# Fitting a helical minibinder to a Microbulbifer repeat protein

A helical surface that mixes small, oily and polar side chains poses a problem of both shape and solvation. A partner must lie close over alanines and serines, make room for leucine and tyrosine, and compensate for the water it strips from polar groups. Such a site was offered here by a tetratricopeptide repeat protein from Microbulbifer, and the partner was a 72-residue minibinder. All structures and binding outcomes below were computed rather than measured.

Target sequence: MNLRYLCANHRQWLIDNTDRAEQAWLDWMERGRMLCEEGNHSEAIPYLGCAFDVAGMLLTREWPSYAVSATRFSDSAAQLMAAYRNQGDEKHHHYLLVGASSVLARQLGDRDKQQLAADCISALYSDGDGKPELLLAGEKPVSHGGASLQLH

Starting binder: QKSKKGSVEELEEFAEEMVKQMDSEGFALLAAVLAKLVDEDDKEEFLERMLEIAKDNGFDPAQLEEYIRRLA

Predicted complex (target, then binder):
């Protein structure tokens, strides 16, 4: 999937430092969430989009773990999808749903990752009807100092 | 028929694209995840479609059926 909310200069700046990328993800998600809570979905989309791009980069590196990075990627996709739906943009909503699910589905053959990947896909397709535990996983992340696979 | 959860046709198309990129265990998990999204009235037909997709891509549908039904 090739979604580009970050310009090339920002991608390079973030690629060079995963701690910086993680902090940017946290900041952009917080700002995007606040704007959505205020009903400002149009303004939230750039922030949620940048967070989604960073989450994808961190997931490729499995930083700080697969569990944390996959959960953050899924959370970013879900919130961005919701923002587009609130704007009536069904095309971007569908593109994100299929694209993010495809990224996660590639991990279903890996025993260590398959259950979390499946849970993330289910959450994306449930669109708020279910309350999978993954919808609640976007709060405090595990510290970046370990290679933990645990999700909190 | 079409809700916020996407249509059954969309789920089938997604499965058809993904089956080419995964092994039989991975596909069985995907099929089970998607089956939980399908209305109960349509679930049996959906599972039959998943098994047809698996068979068309060289997986043993009888073995997969038991696994998928347990997970779904």
């Amino acid at each position: 999937m090739n979604l580009r909310y970050l310009c090339a200069n920002h991608r390079q700046w973030l690629i060079d430092n995963t701690d910086r990328a993680e902090q940017a993800w946290l900041d952009w998600m917080e700002r995007g969430r606040m704007l959505c809570e205020e009903g400002n979905h149009s303004e939230a989309i750039p922030y949620l989009g940048c967070a989604f791009d960073v989450a994808g980069m961190l997931l490729t590196r499995e930083w700080p773990s697969y569990a944390v990075s996959a959960t953050r990627f899924s959370d970013s996709a879900a919130q961005l999808m919701a923002a587009y739906r609130n704007q009536g943009d069904e095309k971007h909503h569908h593109y994100l749903l299929v694209g993010a699910s495809s990224v996660l589905a590639r991990q279903l053959g890996d025993r260590d990752k398959q259950q979390l990947a499946a849970d993330c896909i289910s959450a994306l397709y449930s669109d708020g009807d279910g309350k999978p535990e993954l919808l609640l996983a976007g709060e405090k992340p595990v510290s970046h100092g370990g290679a933990s696979l645990q999700l909190h | 028929q079409k809700s916020k959860k996407g249509s059954v046709e969309e789920l089938e198309e997604f499965a058809e694209e993904m089956v080419k990129q995964m092994d039989s265990e991975g596909f069985a998990l995907l099929a089970a995840v998607l089956a939980k999204l399908v209305d109960e009235d349509d679930k049996e037909e959906f599972l039959e479609r998943m098994l047809e997709i698996a068979k068309d891509n060289g997986f043993d549908p009888a073995q997969l059926e038991e696994y998928i039904r347990r997970l779904a």

The binder initially met the target with two helices and the loop between them. Each candidate was made from, and compared with, the parent sequence, meaning the best design up to that point.

## L11I

L11, in the binder's first helix, rested against target Y125. The L11I replacement sharply decreased predicted affinity, and no reliable bound arrangement emerged. Isoleucine has leucine's atoms but branches next to the backbone, so the loss suggested that shape mattered here beyond hydrophobicity.

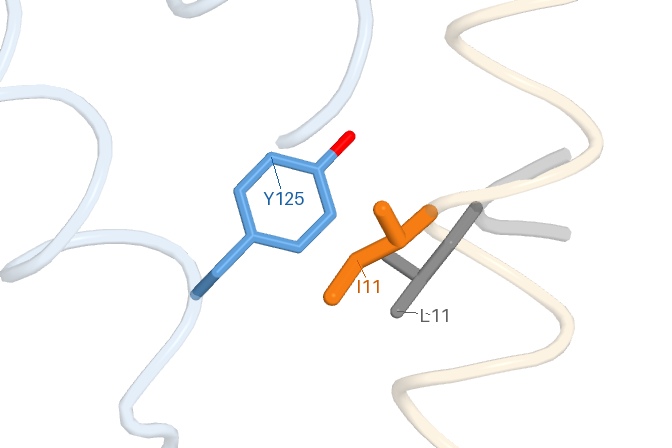
L11I beside target Y125, with the old side chain gray, the new one orange and target residues blue, as in all close-ups. The close-ups each come from a single predicted structure, whose polar contacts are dashed; the text counts only contacts that most of the models share.

## E10D, M22D, V33I and L37M

Binder E10 grazed target H94, and loop residue M22 lay on target A105 and L108. In the second helix, V33 met target A118, I121 and S122, while L37 met Y125. The modelled interaction suffered with these replacements, and the binder could not be placed with confidence. Putting a charge on the nonpolar patch under M22 was a plausible cause, though no replacement could be singled out.

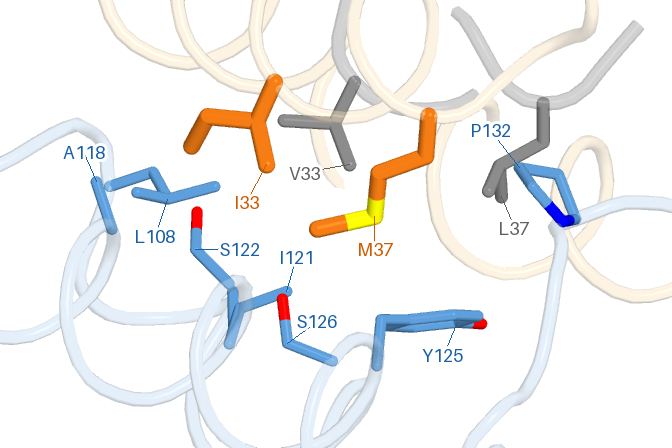
V33I and L37M with target residues including A118, I121, S122 and Y125.

## L11F

This candidate put an aromatic ring in place of binder L11, the leucine against target Y125. With L11F, the binder was predicted to bind worse, and its position became uncertain. Aromatic rings can pair favorably, but a rigid phenyl group may not have fitted the space that leucine occupied.

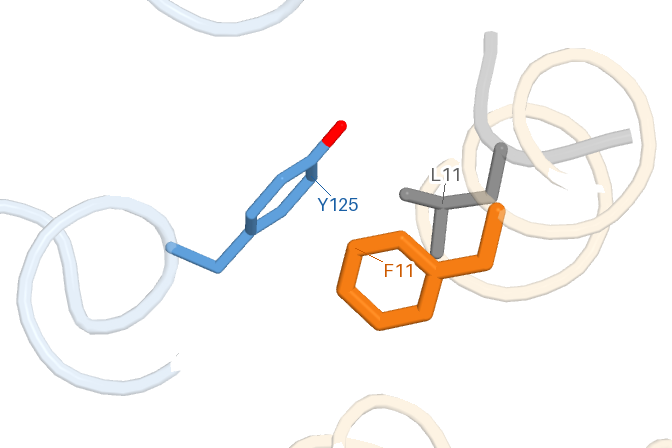
L11F near target Y125.

## K2R, F14L, L29I and L37I

Binder K2 had no lasting target contact. F14 covered target V98, S101 and S102, L29 met L108 and Q114, and L37 met Y125. The computed change in binding was an increase, and the candidate became the parent sequence.

The binder shifted on the site. L14 kept S101 and S102 but exchanged V98 for Y125, I29 kept the same partners, I37 added S122, and R2 stayed free. Binder E13 gained a hydrogen bond to target H94 and M18 reached R106, while V33 left I121. A smaller residue at position 14 may have let the helices settle better, but the credit belonged to the whole set.

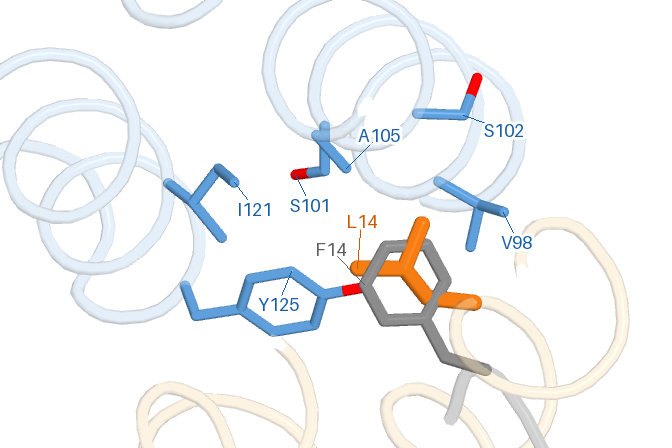
F14L with target residues including V98, S101, S102 and Y125.

## L30W

L30, in the binder's second helix, sat against target L108. For predicted binding, L30W was very harmful, leaving no trustworthy model of the complex. The large indole probably could not be housed where two leucines had met.

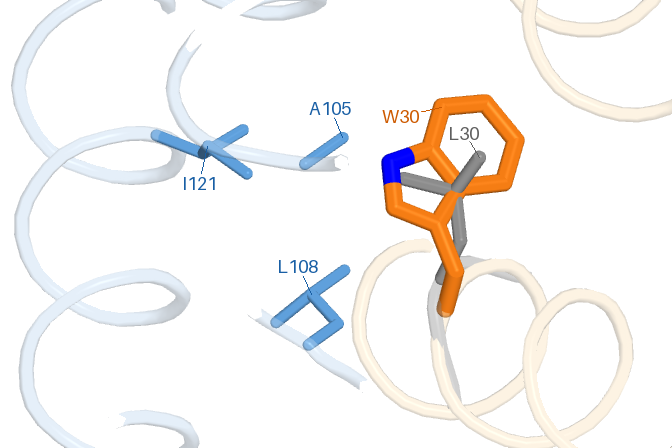
L30W laid onto the parent's pose, with target A105, L108 and I121.

## E10D

In the parent sequence, binder E10 both leaned on target H94 and hydrogen-bonded to it. The E10D variant was expected to bind more weakly. Aspartate kept the hydrogen bond but lost the packing. With one methylene fewer, it offered less nonpolar surface, which suggested that covering the histidine counted for something.

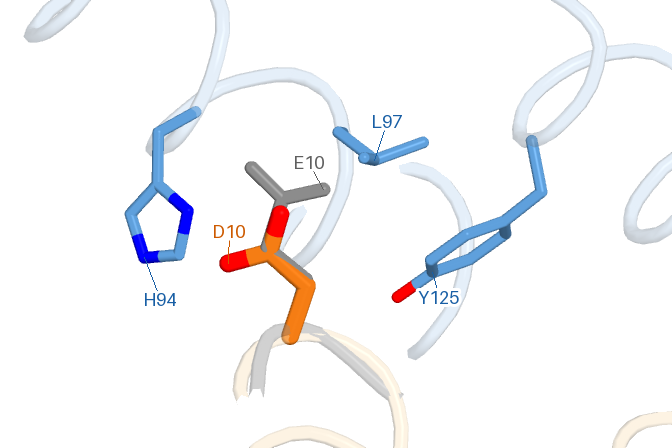
E10D with target H94, L97 and Y125.

## K5E, L30T, I37L and A72G

Binder K5, in the opening loop, touched target D127. L30 met L108, I37 met S122 and Y125, and the terminal A72 had no stable partner. Together these replacements greatly reduced predicted affinity, and no dependable pose was found. Glutamate might have repelled D127, and threonine might have left L108 poorly covered, but the effects could not be separated.

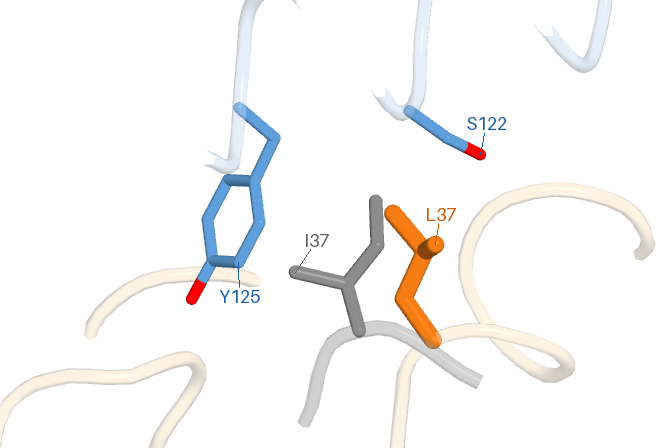
I37L beside target S122 and Y125.

## Q21W

Q21, late in the binder's first helix, formed a hydrogen bond with target R106. The computed interaction suffered badly with Q21W, and the docking became unreliable. Tryptophan can stack on arginine, but it lacks glutamine's accepting oxygen and may have been too bulky here.

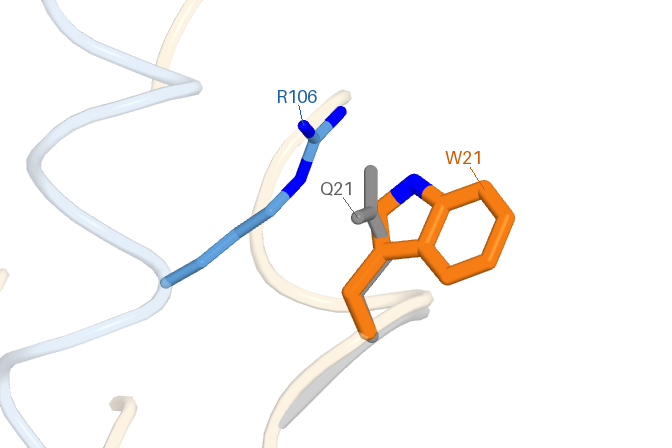
Q21W laid onto the parent's pose, near target R106.

## E17L

E17, in the binder's first helix, only brushed target S102. With E17L, the binder was predicted to bind better, and the replacement entered the parent sequence. Leucine made just light contact with V98 and S102, so new packing explained little. Removing a charge from the edge of the interface may have lowered the cost of shedding water, and leucine also suits a helix.

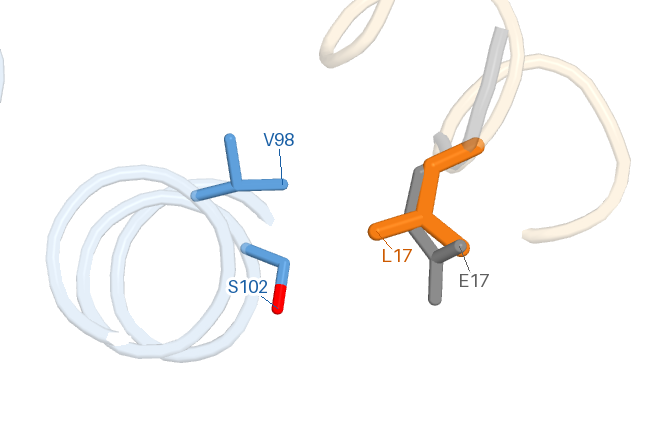
E17L with target V98 and S102.

## E10L

By this stage, binder E10 made only glancing contact with target H94, L97 and Y125. Predicted binding increased with E10L, which was carried forward. L10 packed against H94, and a backbone hydrogen bond linked it to Y125. Binder E13 gave up its hydrogen bond to H94 and settled against V98. Taken with E10D, this implied that nonpolar cover served the histidine better than a nearby acid did.

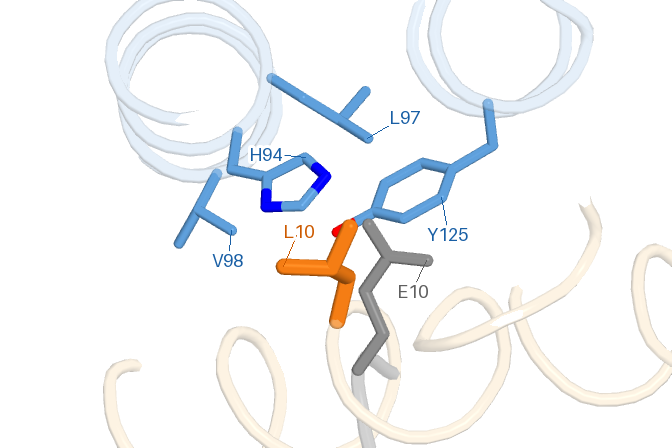
E10L with target H94, L97, V98 and Y125.

## L10G, L14V, L17I and L34K

Binder L10 engaged target H94 and Y125, L14 covered S101, S102 and Y125, L17 now rested on S102, and L34 skimmed I121. For modelled binding, this combination was severely harmful, and no convincing complex formed. Glycine removed a side chain, valine and isoleucine favor helices less than leucine, and lysine brought charge near an oily residue. Any of these could have contributed.

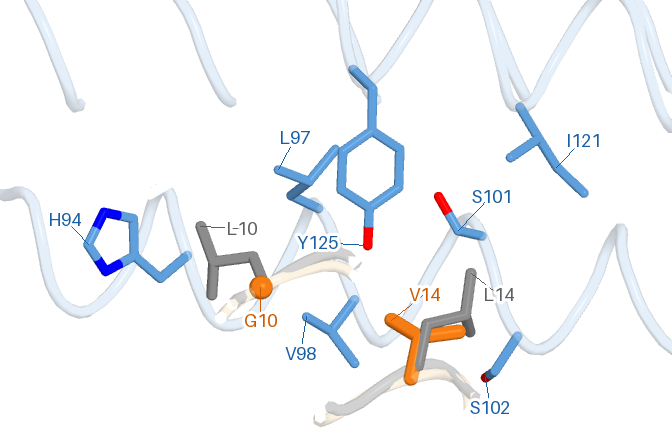
L14V and L10G laid onto the parent's pose, with target residues including H94, S101, S102 and Y125.

## V33Y

V33, in the binder's second helix, faced the small target residue A118. The V33Y variant was expected to bind far more weakly. Tyrosine still touched A118 and added a hydrogen bond to target Q115, but binder I29 lost contact with Q114. The ring probably propped the helix away from the surface, at a cost the new bond could not repay.

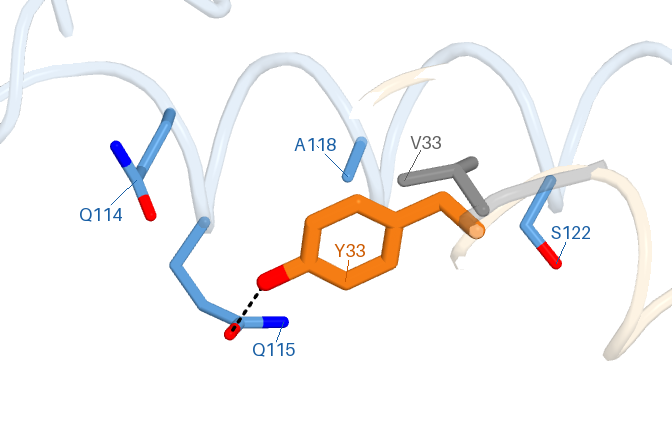
V33Y with target Q114, Q115, A118 and S122.

## L11W

Binder L11, still lying against target Y125, was exchanged for the largest aromatic side chain. L11W caused a steep drop in predicted affinity. Tryptophan did pack on Y125, but the binder moved. L14 reached target L97, L17 reached V98 and M22 reached S102, while L10 lost its backbone hydrogen bond, E13 left V98 and L14 left S101. As with isoleucine and phenylalanine, leucine's fit seemed hard to reproduce.

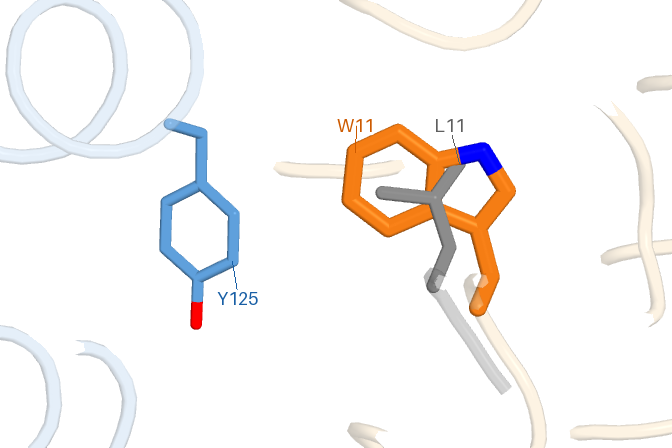
L11W beside target Y125, with the old binder laid onto the new pose.

## S24Q

S24, at the start of the binder's second helix, had no regular target partner. The modelled interaction was essentially unaffected by S24Q, and the parent sequence was retained. Glutamine also stayed clear of the target, consistent with one neutral polar group standing in for another away from the interface.

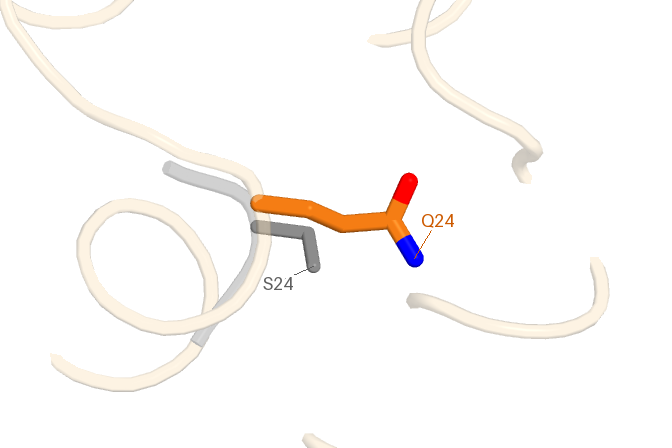
S24Q, with no target residue close enough to be drawn.

## M18L

M18, in the binder's first helix, stretched across target S102, A105 and R106. With M18L, the binder was predicted to bind much worse and lacked a well-defined position. Methionine is flexible and unbranched, and the shorter, forked leucine probably could not follow the same surface.

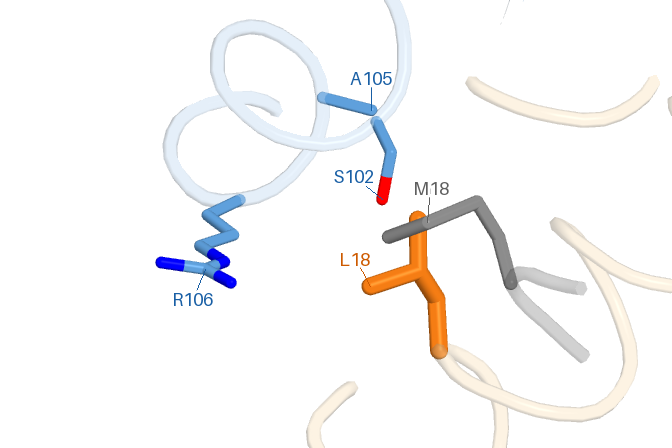
M18L with target S102, A105 and R106.

## V33Q

The binder valine facing target A118 was next replaced by glutamine. Computed binding fell steeply with V33Q, and no credible pose remained. Glutamine is longer and carries an amide that is costly to bury. Together with V33Y, the result pointed to a tight space suited to a compact nonpolar group.

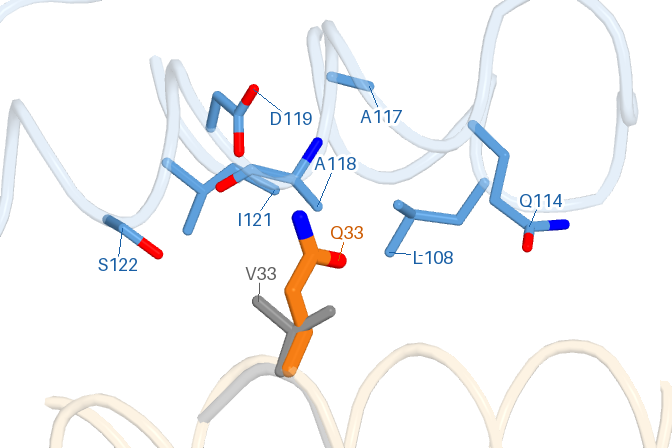
V33Q laid onto the parent's pose, with target residues including A118, I121 and S122.

## K36D

K36, in the binder's second helix, made no persistent contact with the target. K36D proved very harmful to predicted binding. Aspartate made no such contact either, yet the binder shifted and I29 lost target Q114. Direct contacts did not account for this. Repulsion from target E139 or a less stable helix were possible explanations.

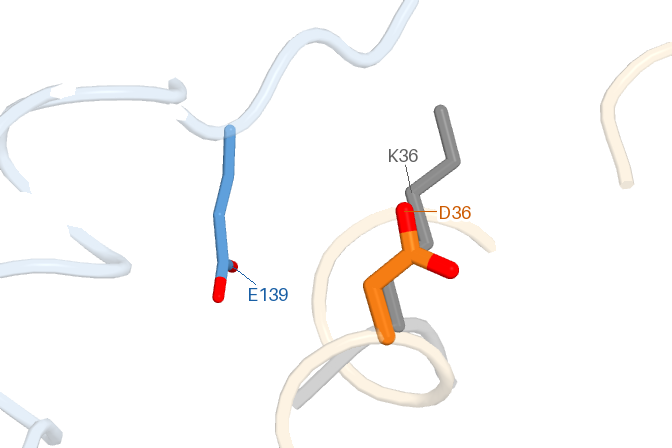
K36D and target E139, with the old binder laid onto the new pose.

## L11Q, L17Y, M18L and Q21I

Along the binder's first helix, L11 met target Y125, L17 met S102, M18 spanned S102, A105 and R106, and Q21 now barely reached R106. This candidate was expected to bind far more weakly and could not be placed reliably. M18L had been very damaging alone and might have sufficed, so little could be concluded about the other replacements.

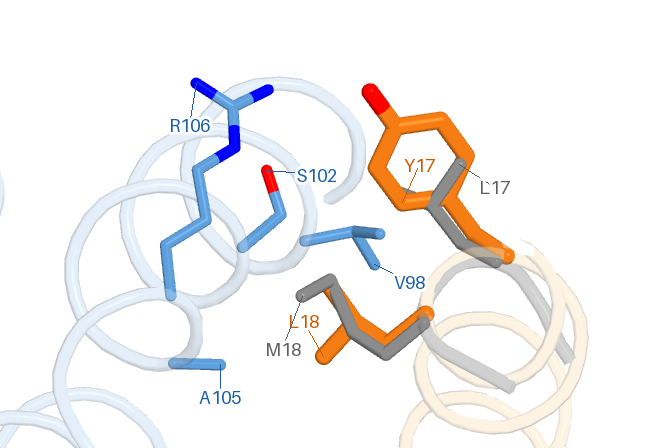
M18L and L17Y laid onto the parent's pose, with target V98, S102, A105 and R106.

## The resulting design

The best design overall carried K2R, E10L, F14L, E17L, L29I and L37I. It was predicted to bind far better than the starting binder, with a confidently modelled interface.

Final binder: QRSKKGSVELLEELAELMVKQMDSEGFAILAAVLAKIVDEDDKEEFLERMLEIAKDNGFDPAQLEEYIRRLA

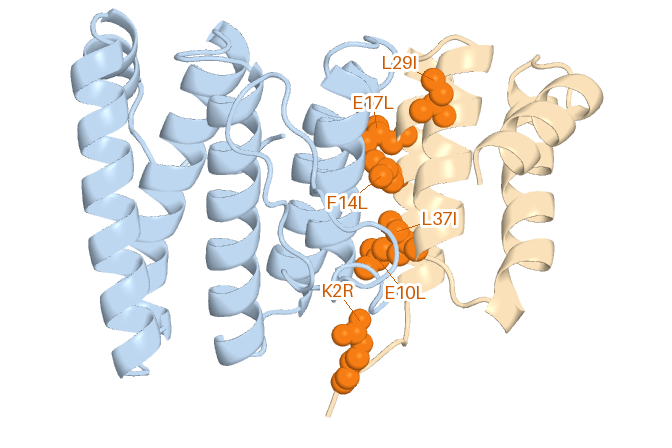
The final complex, with the target pale blue, the binder pale orange and side chains that differ from the start as orange spheres.

## What this target wanted

The predictions favored a closely fitted, largely aliphatic face. On the binder's first helix, that meant leucine at position 10 over target H94, at 11 against Y125, at 14 across S101, S102 and Y125, and at 17 beside S102. E13 lay on V98, and the flexible M18 spanned S102, A105 and R106. Binder M22, I29 and L30 gathered around target L108, with I29 also reaching Q114. The compact V33 faced A118, and I37 met S122 and Y125. The choices at 14, 29 and 37 were supported only as a group, and M22 was never varied alone.

The predictions disfavored acids at binder positions 10 and 17, aromatic bulk at 11, 21, 30 and 33, glutamine at 33, and aspartate in place of K36. Even the conservative L11I and M18L were costly. Above all, they favored side chains whose shape matched the surface, since a hydrogen bond kept or gained did not make up for packing lost.